A methionine sits partway along one helix of a bacterial four helix bundle protein, its flexible, greasy side chain flanked by a serine and an arginine. That protein is our target, and the surface around the methionine mixes small alanines with polar and positively charged residues.

The target sequence: METQIKEKIDKHVLIKRTKDFAHRCVKLCKALPEDWLGRHVRSQLMRCATSVAANYRAACISQTKPSFISKLGIVVEEADEACYWIEFIADEQLLTEHQCSGILHEAKELTSIFAASQKTARSNNKK

The starting design, an 88-residue minibinder: MTLEEIFEEILEFFGDIEEVKVAKELLEKYKKGEITKEELKEIIKKYPSQINVHIAIILLLIGDDYDIDEADELGDLIFELAKEVENE

This is the structural model for those sequences.
């Protein structure tokens, strides 16, 4: 007897996944050059990556749907900003594209997941 | 490692940002039992939600990376208080 793989990702999985994303950004940032640009980009990426994990966790314990939708909006914006900074790292050759590609793919996937979740939550809230 | 050595490493990583300095002060007081939940809530009210969220996640990362239970506890508590303040 085999269980079908569920298409939906539950909240517990995404809490862990966003925390893991923040840790992966720590590893990427540790490889950045120790100059003014490397330090600037490190600070920016760490801010938005930790904000993704923190705000998603807070969204999951929200008491109202408007609060949940609002926190998801923050998550989407911060995940998209993480994509920007990771792309910047690769474009400016602060690290190689090989070093950036996996984590960039994860950042884009998280952005898409949370944008879809927010869209769904907004649709249900209009009733 | 001592708490001071841990925060020296964290400051080098994040840069000289207020969230790290606040996290250090709060964790030091929390470990000593020198801060109440009410005092902590008043501190949370002084900052924008985004700053409080960053403080909490920094503490959770420290708790994970350095195996400090008090950092995990305080990070979780700050999340709960930030939620209370946000919903008031």
């Amino acid at each position: 007897m085999e269980t079908q793989i569920k298409e939906k990702i539950d909240k517990h999985v995404l809490i862990k996944r966003t925390k893991d994303f923040a840790h992966r950004c720590v590893k990427l940032c540790k490889a950045l050059p120790e100059d003014w640009l490397g330090r600037h980009v490190r600070s920016q990426l760490m801010r938005c990556a930790t904000s993704v994990a923190a705000n998603y966790r807070a969204a999951c314990i929200s008491q109202t749907k408007p609060s949940f939708i609002s926190k998801l909006g923050i998550v989407v914006e911060e995940a998209d900003e993480a994509c920007y900074w990771i792309e910047f790292i690769a474009d400016e050759q602060l690290l190689t594209e090989h070093q950036c590609s996996g984590i960039l793919h994860e950042a884009k996937e998280l952005t898409s997941i949370f944008a879809a979740s927010q869209k769904t939550a907004r649709s249900n809230n209009k009733k | 490692m001592t708490l001071e050595e841990i925060f020296e490493e964290i400051l080098e990583f994040f840069g000289d940002i207020e969230e790290v300095k606040v996290a250090k002060e709060l964790l030091e007081k929390y470990k000593k039992g020198e801060i109440t939940k009410e005092e902590l809530k008043e501190i949370i009210k002084k900052y924008p939600s985004q700053i409080n969220v960053h403080i909490a996640i920094i503490l959770l990362l420290i708790g994970d990376d350095y195996d400090i239970d008090e950092a995990d506890e305080l990070g979780d508590l700050i999340f709960e208080l930030a939620k209370e303040v946000e919903n008031e």

The binder meets the target with its first, fourth and fifth helices. Every structure and binding outcome here is computed rather than measured. Each mutant is made from, and compared with, the best design so far, called the baseline.

What does L61E do in the binder's fourth helix? Predicted binding is weaker. Leu61 rests against the target's His23, whereas the glutamate mutant cannot be placed reliably. A charge probably suits this spot less well than a hydrocarbon.

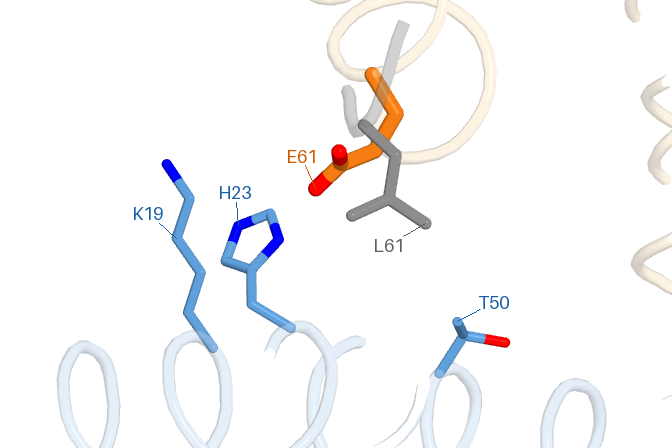
L61E, with the old side chain in gray, the new one in orange, and the target's Lys19, His23 and Thr50 in blue. The close-ups each come from a single predicted structure, whose polar contacts are dashed; the text counts only contacts that most of the models share.

How about I57V in the fourth helix with K83N in the fifth? The pair strengthens predicted binding and becomes the baseline. The smaller Val57 keeps the target's Ala54 and trades Thr50 for Ala53, while Asn83 touches target Ile61 as the lysine did. Binder residues Leu61, Phe79 and Asn87 also pick up target Thr50, Ile61 and Gln63, respectively. Neither swap can take the credit alone.

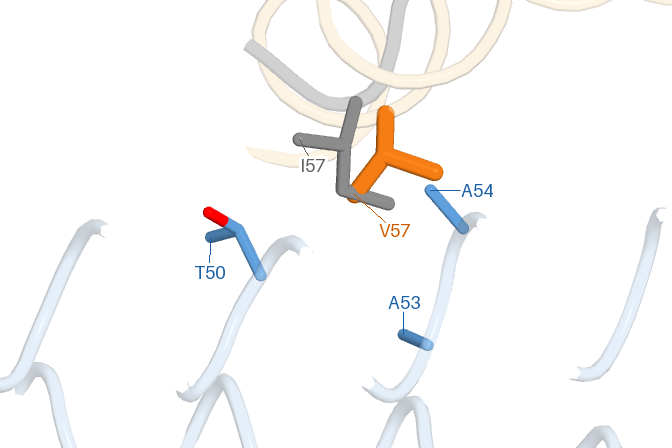
I57V beside the target's Thr50, Ala53 and Ala54.

What happens with F14S, in the first helix? Predicted binding is far weaker. The Phe14 ring lies against the target's Met46 and Thr50, and with serine no dependable complex emerges. Serine is likely too small and polar to cover the methionine.

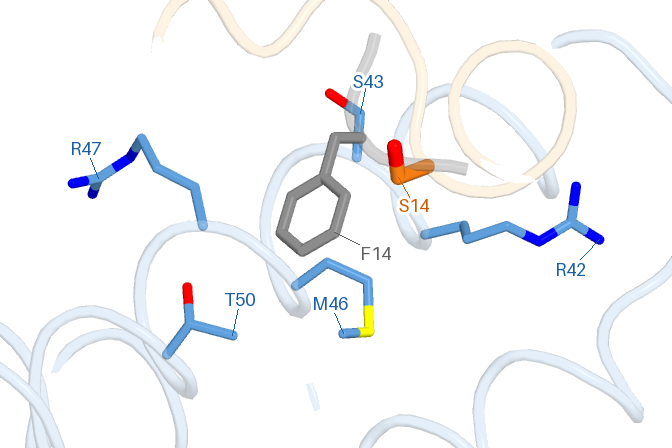
F14S with target residues including Met46 and Thr50.

And L77E together with F79L, in the fifth helix? This mutant is predicted to bind far more weakly, and its position on the target is uncertain. Leu77 has no consistent target contact, but Phe79 spans the target's Arg57, Ala58 and Ile61. Losing the ring could cost packing, or the new charge could disturb the binder's own fold.

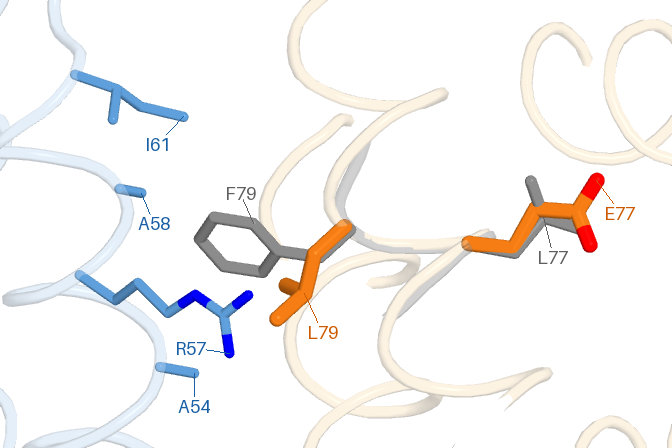
F79L and L77E laid onto the earlier design's pose, near target Ala54, Arg57, Ala58 and Ile61.

Where does D64S lead? To weaker predicted binding. Asp64 forms a salt bridge with the target's Lys19 and a hydrogen bond to its His23. Serine, shorter and uncharged, only grazes the histidine, so the lost polar pairings are the likely cost.

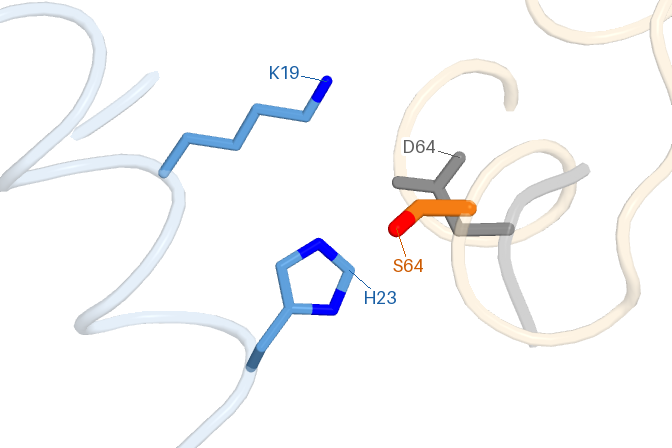
D64S facing the target's Lys19 and His23.

What comes of adding a hydroxyl with F79Y? Predicted binding weakens. Tyr79 still lies on the target's Arg57 and Ala58 but loses Ile61, which suggests that a polar tip fits this patch poorly.

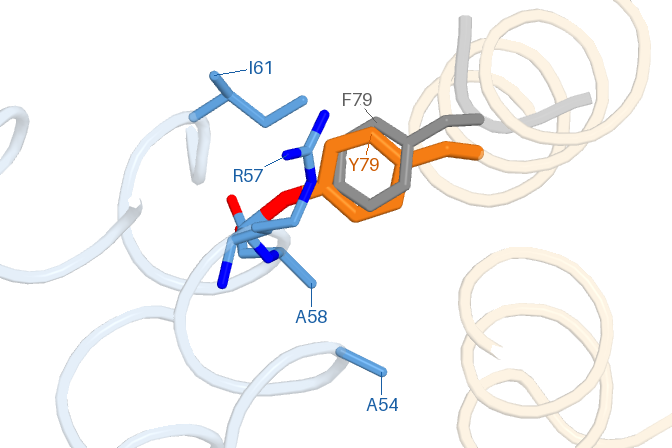
F79Y among target Ala54, Arg57, Ala58 and Ile61.

How do F14H and Q50T fare together? Predicted binding is much weaker, with no trustworthy bound arrangement. In the baseline, Phe14 covers target Met46 and Thr50, and Gln50 touches target Ile74. A polar ring on the methionine may fail much as serine does, though the shorter side chain at 50 could contribute.

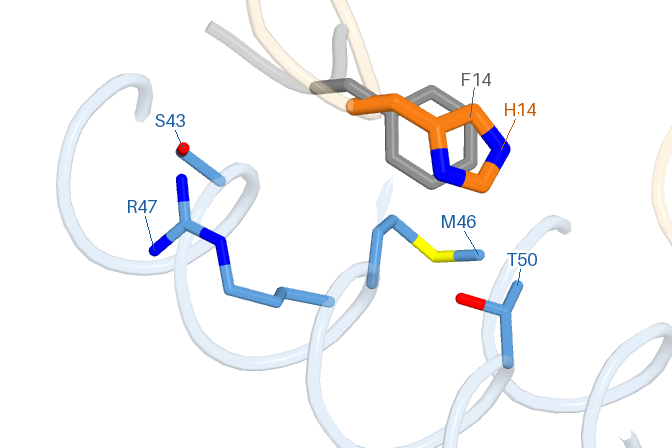
F14H near the target's Ser43, Met46, Arg47 and Thr50.

What about F13I combined with H54G? The result is far weaker predicted binding and no settled placement. Phe13 reaches the target's Val26, Cys29, Lys30, Arg42 and Met46, while His54 touches and hydrogen-bonds to target Thr50. Both rings go at once, and glycine can also loosen a helix, so the cause is ambiguous.

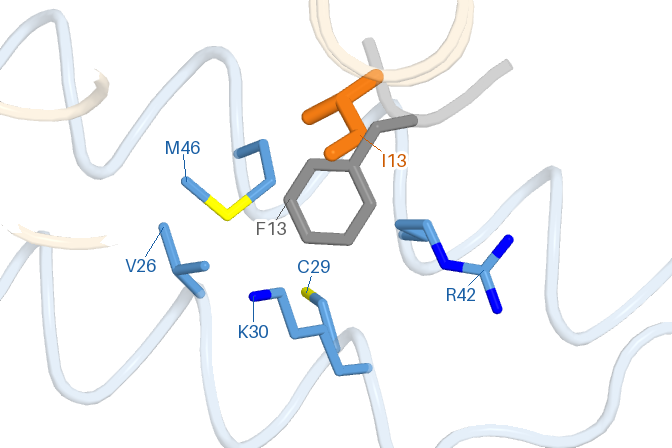
F13I with target Val26, Cys29, Lys30, Arg42 and Met46.

What does E86Y do near the binder's end? It weakens predicted binding. Glu86 pairs with the positive charge of target Lys71, whereas tyrosine finds no lasting partner. A new backbone hydrogen bond from binder Phe14 to target Ser43 apparently fails to compensate.

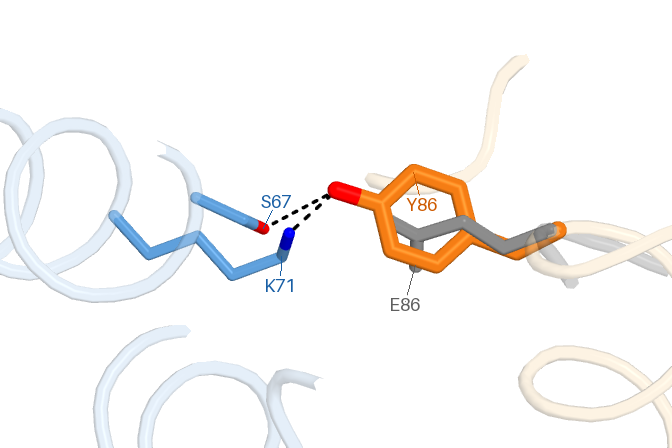
E86Y beside the target's Ser67 and Lys71.

How does a larger ring fare in H54Y? Binding is predicted to be weaker. Tyr54 touches the target's Arg47, Thr50 and Ser51 but gives up histidine's hydrogen bond to Thr50. Binder Leu61 also loses target Thr50, and binder Phe79 loses target Ala58 and Ile61, as though the added bulk shifts the interface.

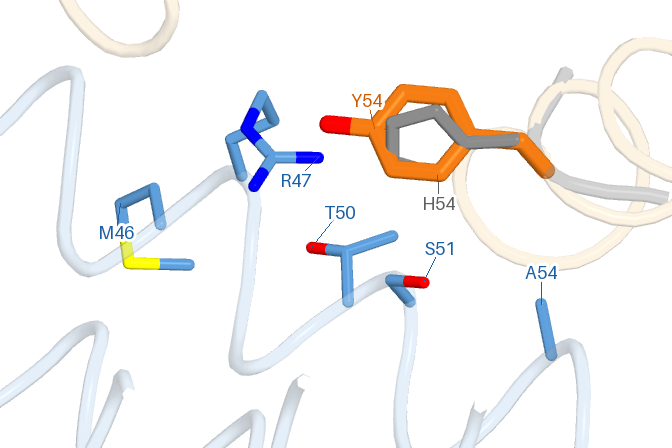
H54Y with target residues including Arg47, Thr50 and Ser51.

What if F13I is paired with F79L? Predicted binding is far weaker, and the complex is too uncertain to read. The binder gives up one ring by the target's Met46 and another by its Arg57. Each swap has so far appeared only in company, so either could be responsible.

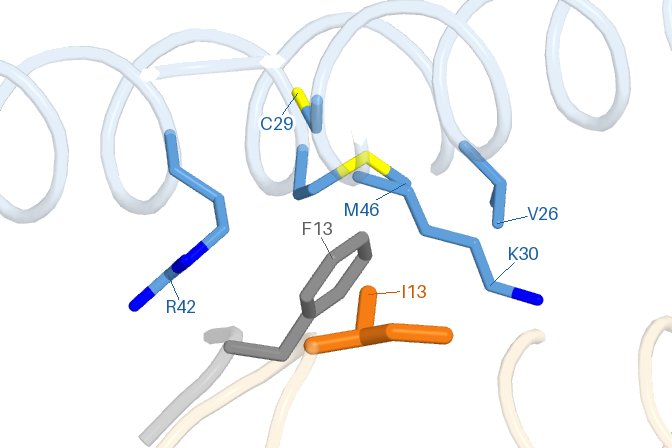
F13I near target residues including Val26, Lys30 and Met46.

And F13I by itself? Predicted binding is far stronger, and this mutant becomes the baseline. Ile13 keeps only target Lys30 and Met46 from the ring's wider set of partners. Binder Phe14 gains a backbone hydrogen bond to target Ser43, binder Phe79 trades target Ala58 for Ala54, and binder Leu61 leaves target Thr50. Perhaps the smaller side chain lets the first helix seat better. The result also points to H54G and F79L as the likely liabilities in the earlier pairs.

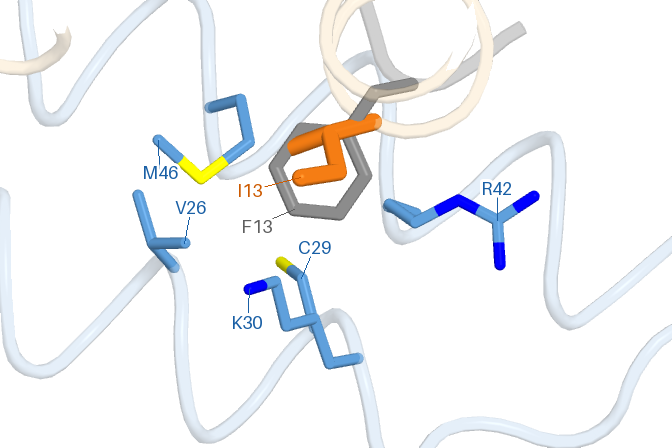
F13I amid the target's Val26, Cys29, Lys30, Arg42 and Met46.

What follows from V57W? Much weaker predicted binding. Tryptophan keeps valine's contacts with target Thr50, Ala53 and Ala54 and adds Lys19 and Ala22. Although some packing is gained elsewhere, binder Leu61 loses target Ala22 and binder Asp64 loses its hold on target His23. The big ring may wedge that stretch of helix away.

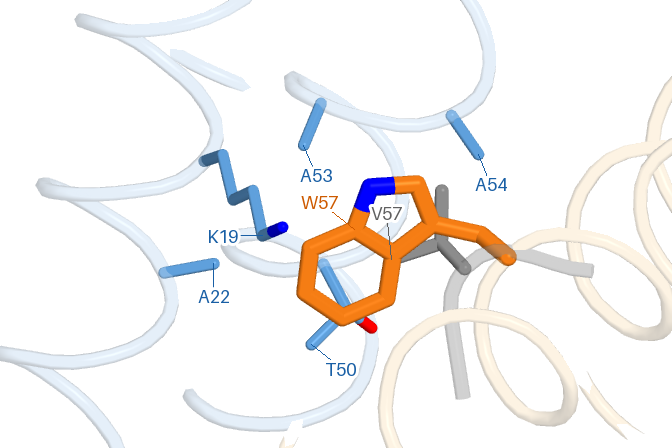
V57W against target Lys19, Ala22, Thr50, Ala53 and Ala54.

How does H54Q compare with the baseline? Its predicted binding is weaker. Glutamine retains the hydrogen bond to target Thr50 and adds one to the backbone of target Arg47, but lacks histidine's packing against the threonine. That snug fit may matter more than an extra bond.

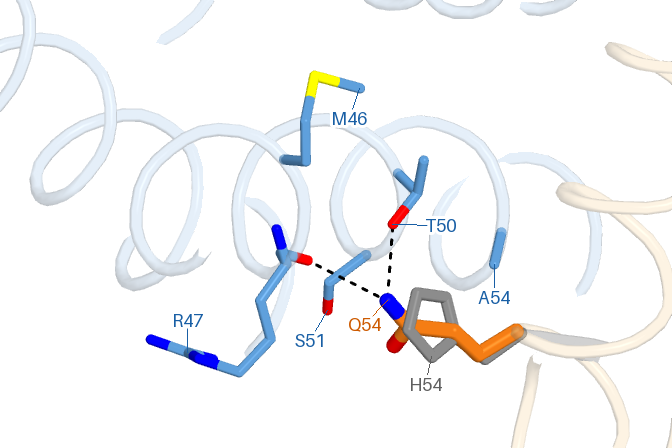
H54Q near target residues including Arg47 and Thr50.

What does introducing a charge with L60D do? Predicted binding comes out weaker. Leu60 only brushes the target's Lys19 and Arg57, while aspartate makes a salt bridge to Arg57. Meanwhile binder Phe79 moves from target Ala54 to Ala58, and binder Glu86 loses a hydrogen bond to target Ser67. These shifts do not clearly explain the result, though aspartate is generally a poorer helix former than leucine.

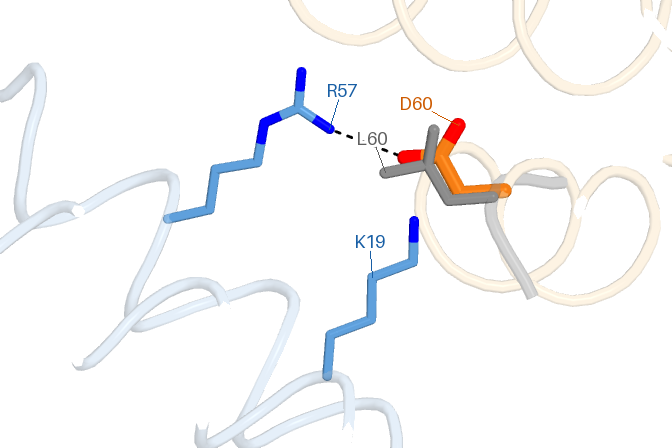
L60D with the target's Lys19 and Arg57.

What about V57I, which restores the starting residue? Predicted binding is stronger, and the swap is kept. Isoleucine holds target Thr50, Ala53 and Ala54 and also reaches Lys19, without the losses seen with tryptophan. This hints that K83N drove the earlier paired gain, although position 13 has changed in between.

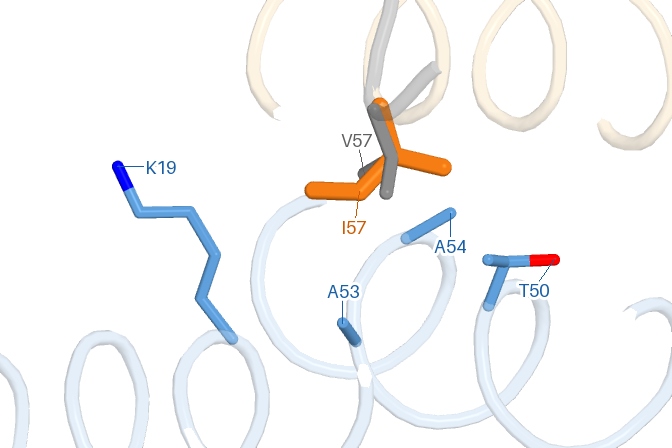
V57I beside target Lys19, Thr50, Ala53 and Ala54.

What is the effect of E86N? It makes predicted binding weaker. Glu86 hydrogen-bonds to target Ser67 and forms a salt bridge with target Lys71, and the shorter, neutral asparagine sustains neither. As with tyrosine, the missing charge is a plausible cause.

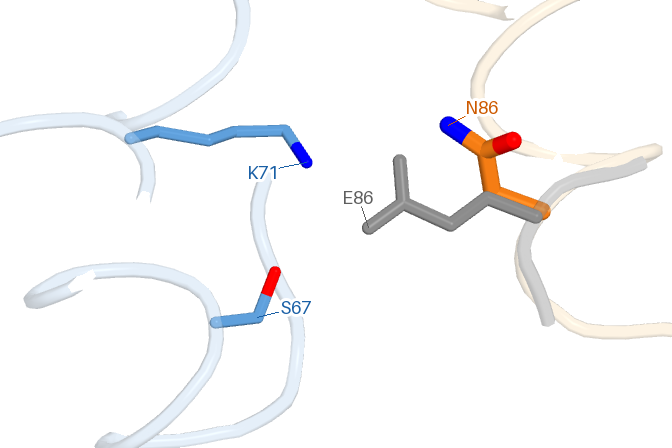
E86N facing the target's Ser67 and Lys71.

The best design overall comes from the V57I step. It differs from the start only by F13I and K83N, yet its predicted binding is far stronger and its interface is modelled with confidence.

Its sequence: MTLEEIFEEILEIFGDIEEVKVAKELLEKYKKGEITKEELKEIIKKYPSQINVHIAIILLLIGDDYDIDEADELGDLIFELANEVENE

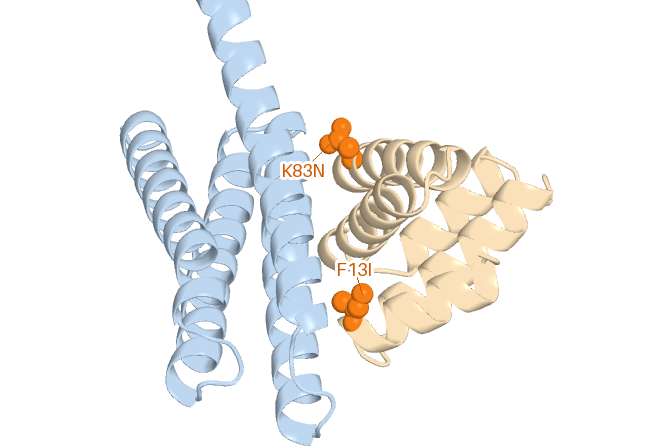
The final complex, with the target in pale blue, the binder in pale orange and the side chains that differ from the start as orange spheres.

So what does this target want? Around its Met46, the predictions favor two hydrophobic binder residues, a compact isoleucine at 13 and a phenylalanine at 14. Along the binder's fourth helix, they favor His54 to both touch and hydrogen-bond to target Thr50, a medium-sized Ile57 over target Ala53 and Ala54, and a nonpolar Leu61 by target Ala22 and His23. In the fifth helix, they favor a plain phenylalanine at 79 against target Ala54 and Arg57 and, less certainly, asparagine at 83 by target Ile61. Acidic side chains at binder positions 64 and 86 complement the target's Lys19 and Lys71.

The predictions argue against polar swaps at binder positions 14 and 79, acids at 60 and 61, oversized rings at 54 and 57, and neutral residues at 64 and 86. An added contact is no guarantee of stronger predicted binding, so judge each swap by what happens across the whole interface.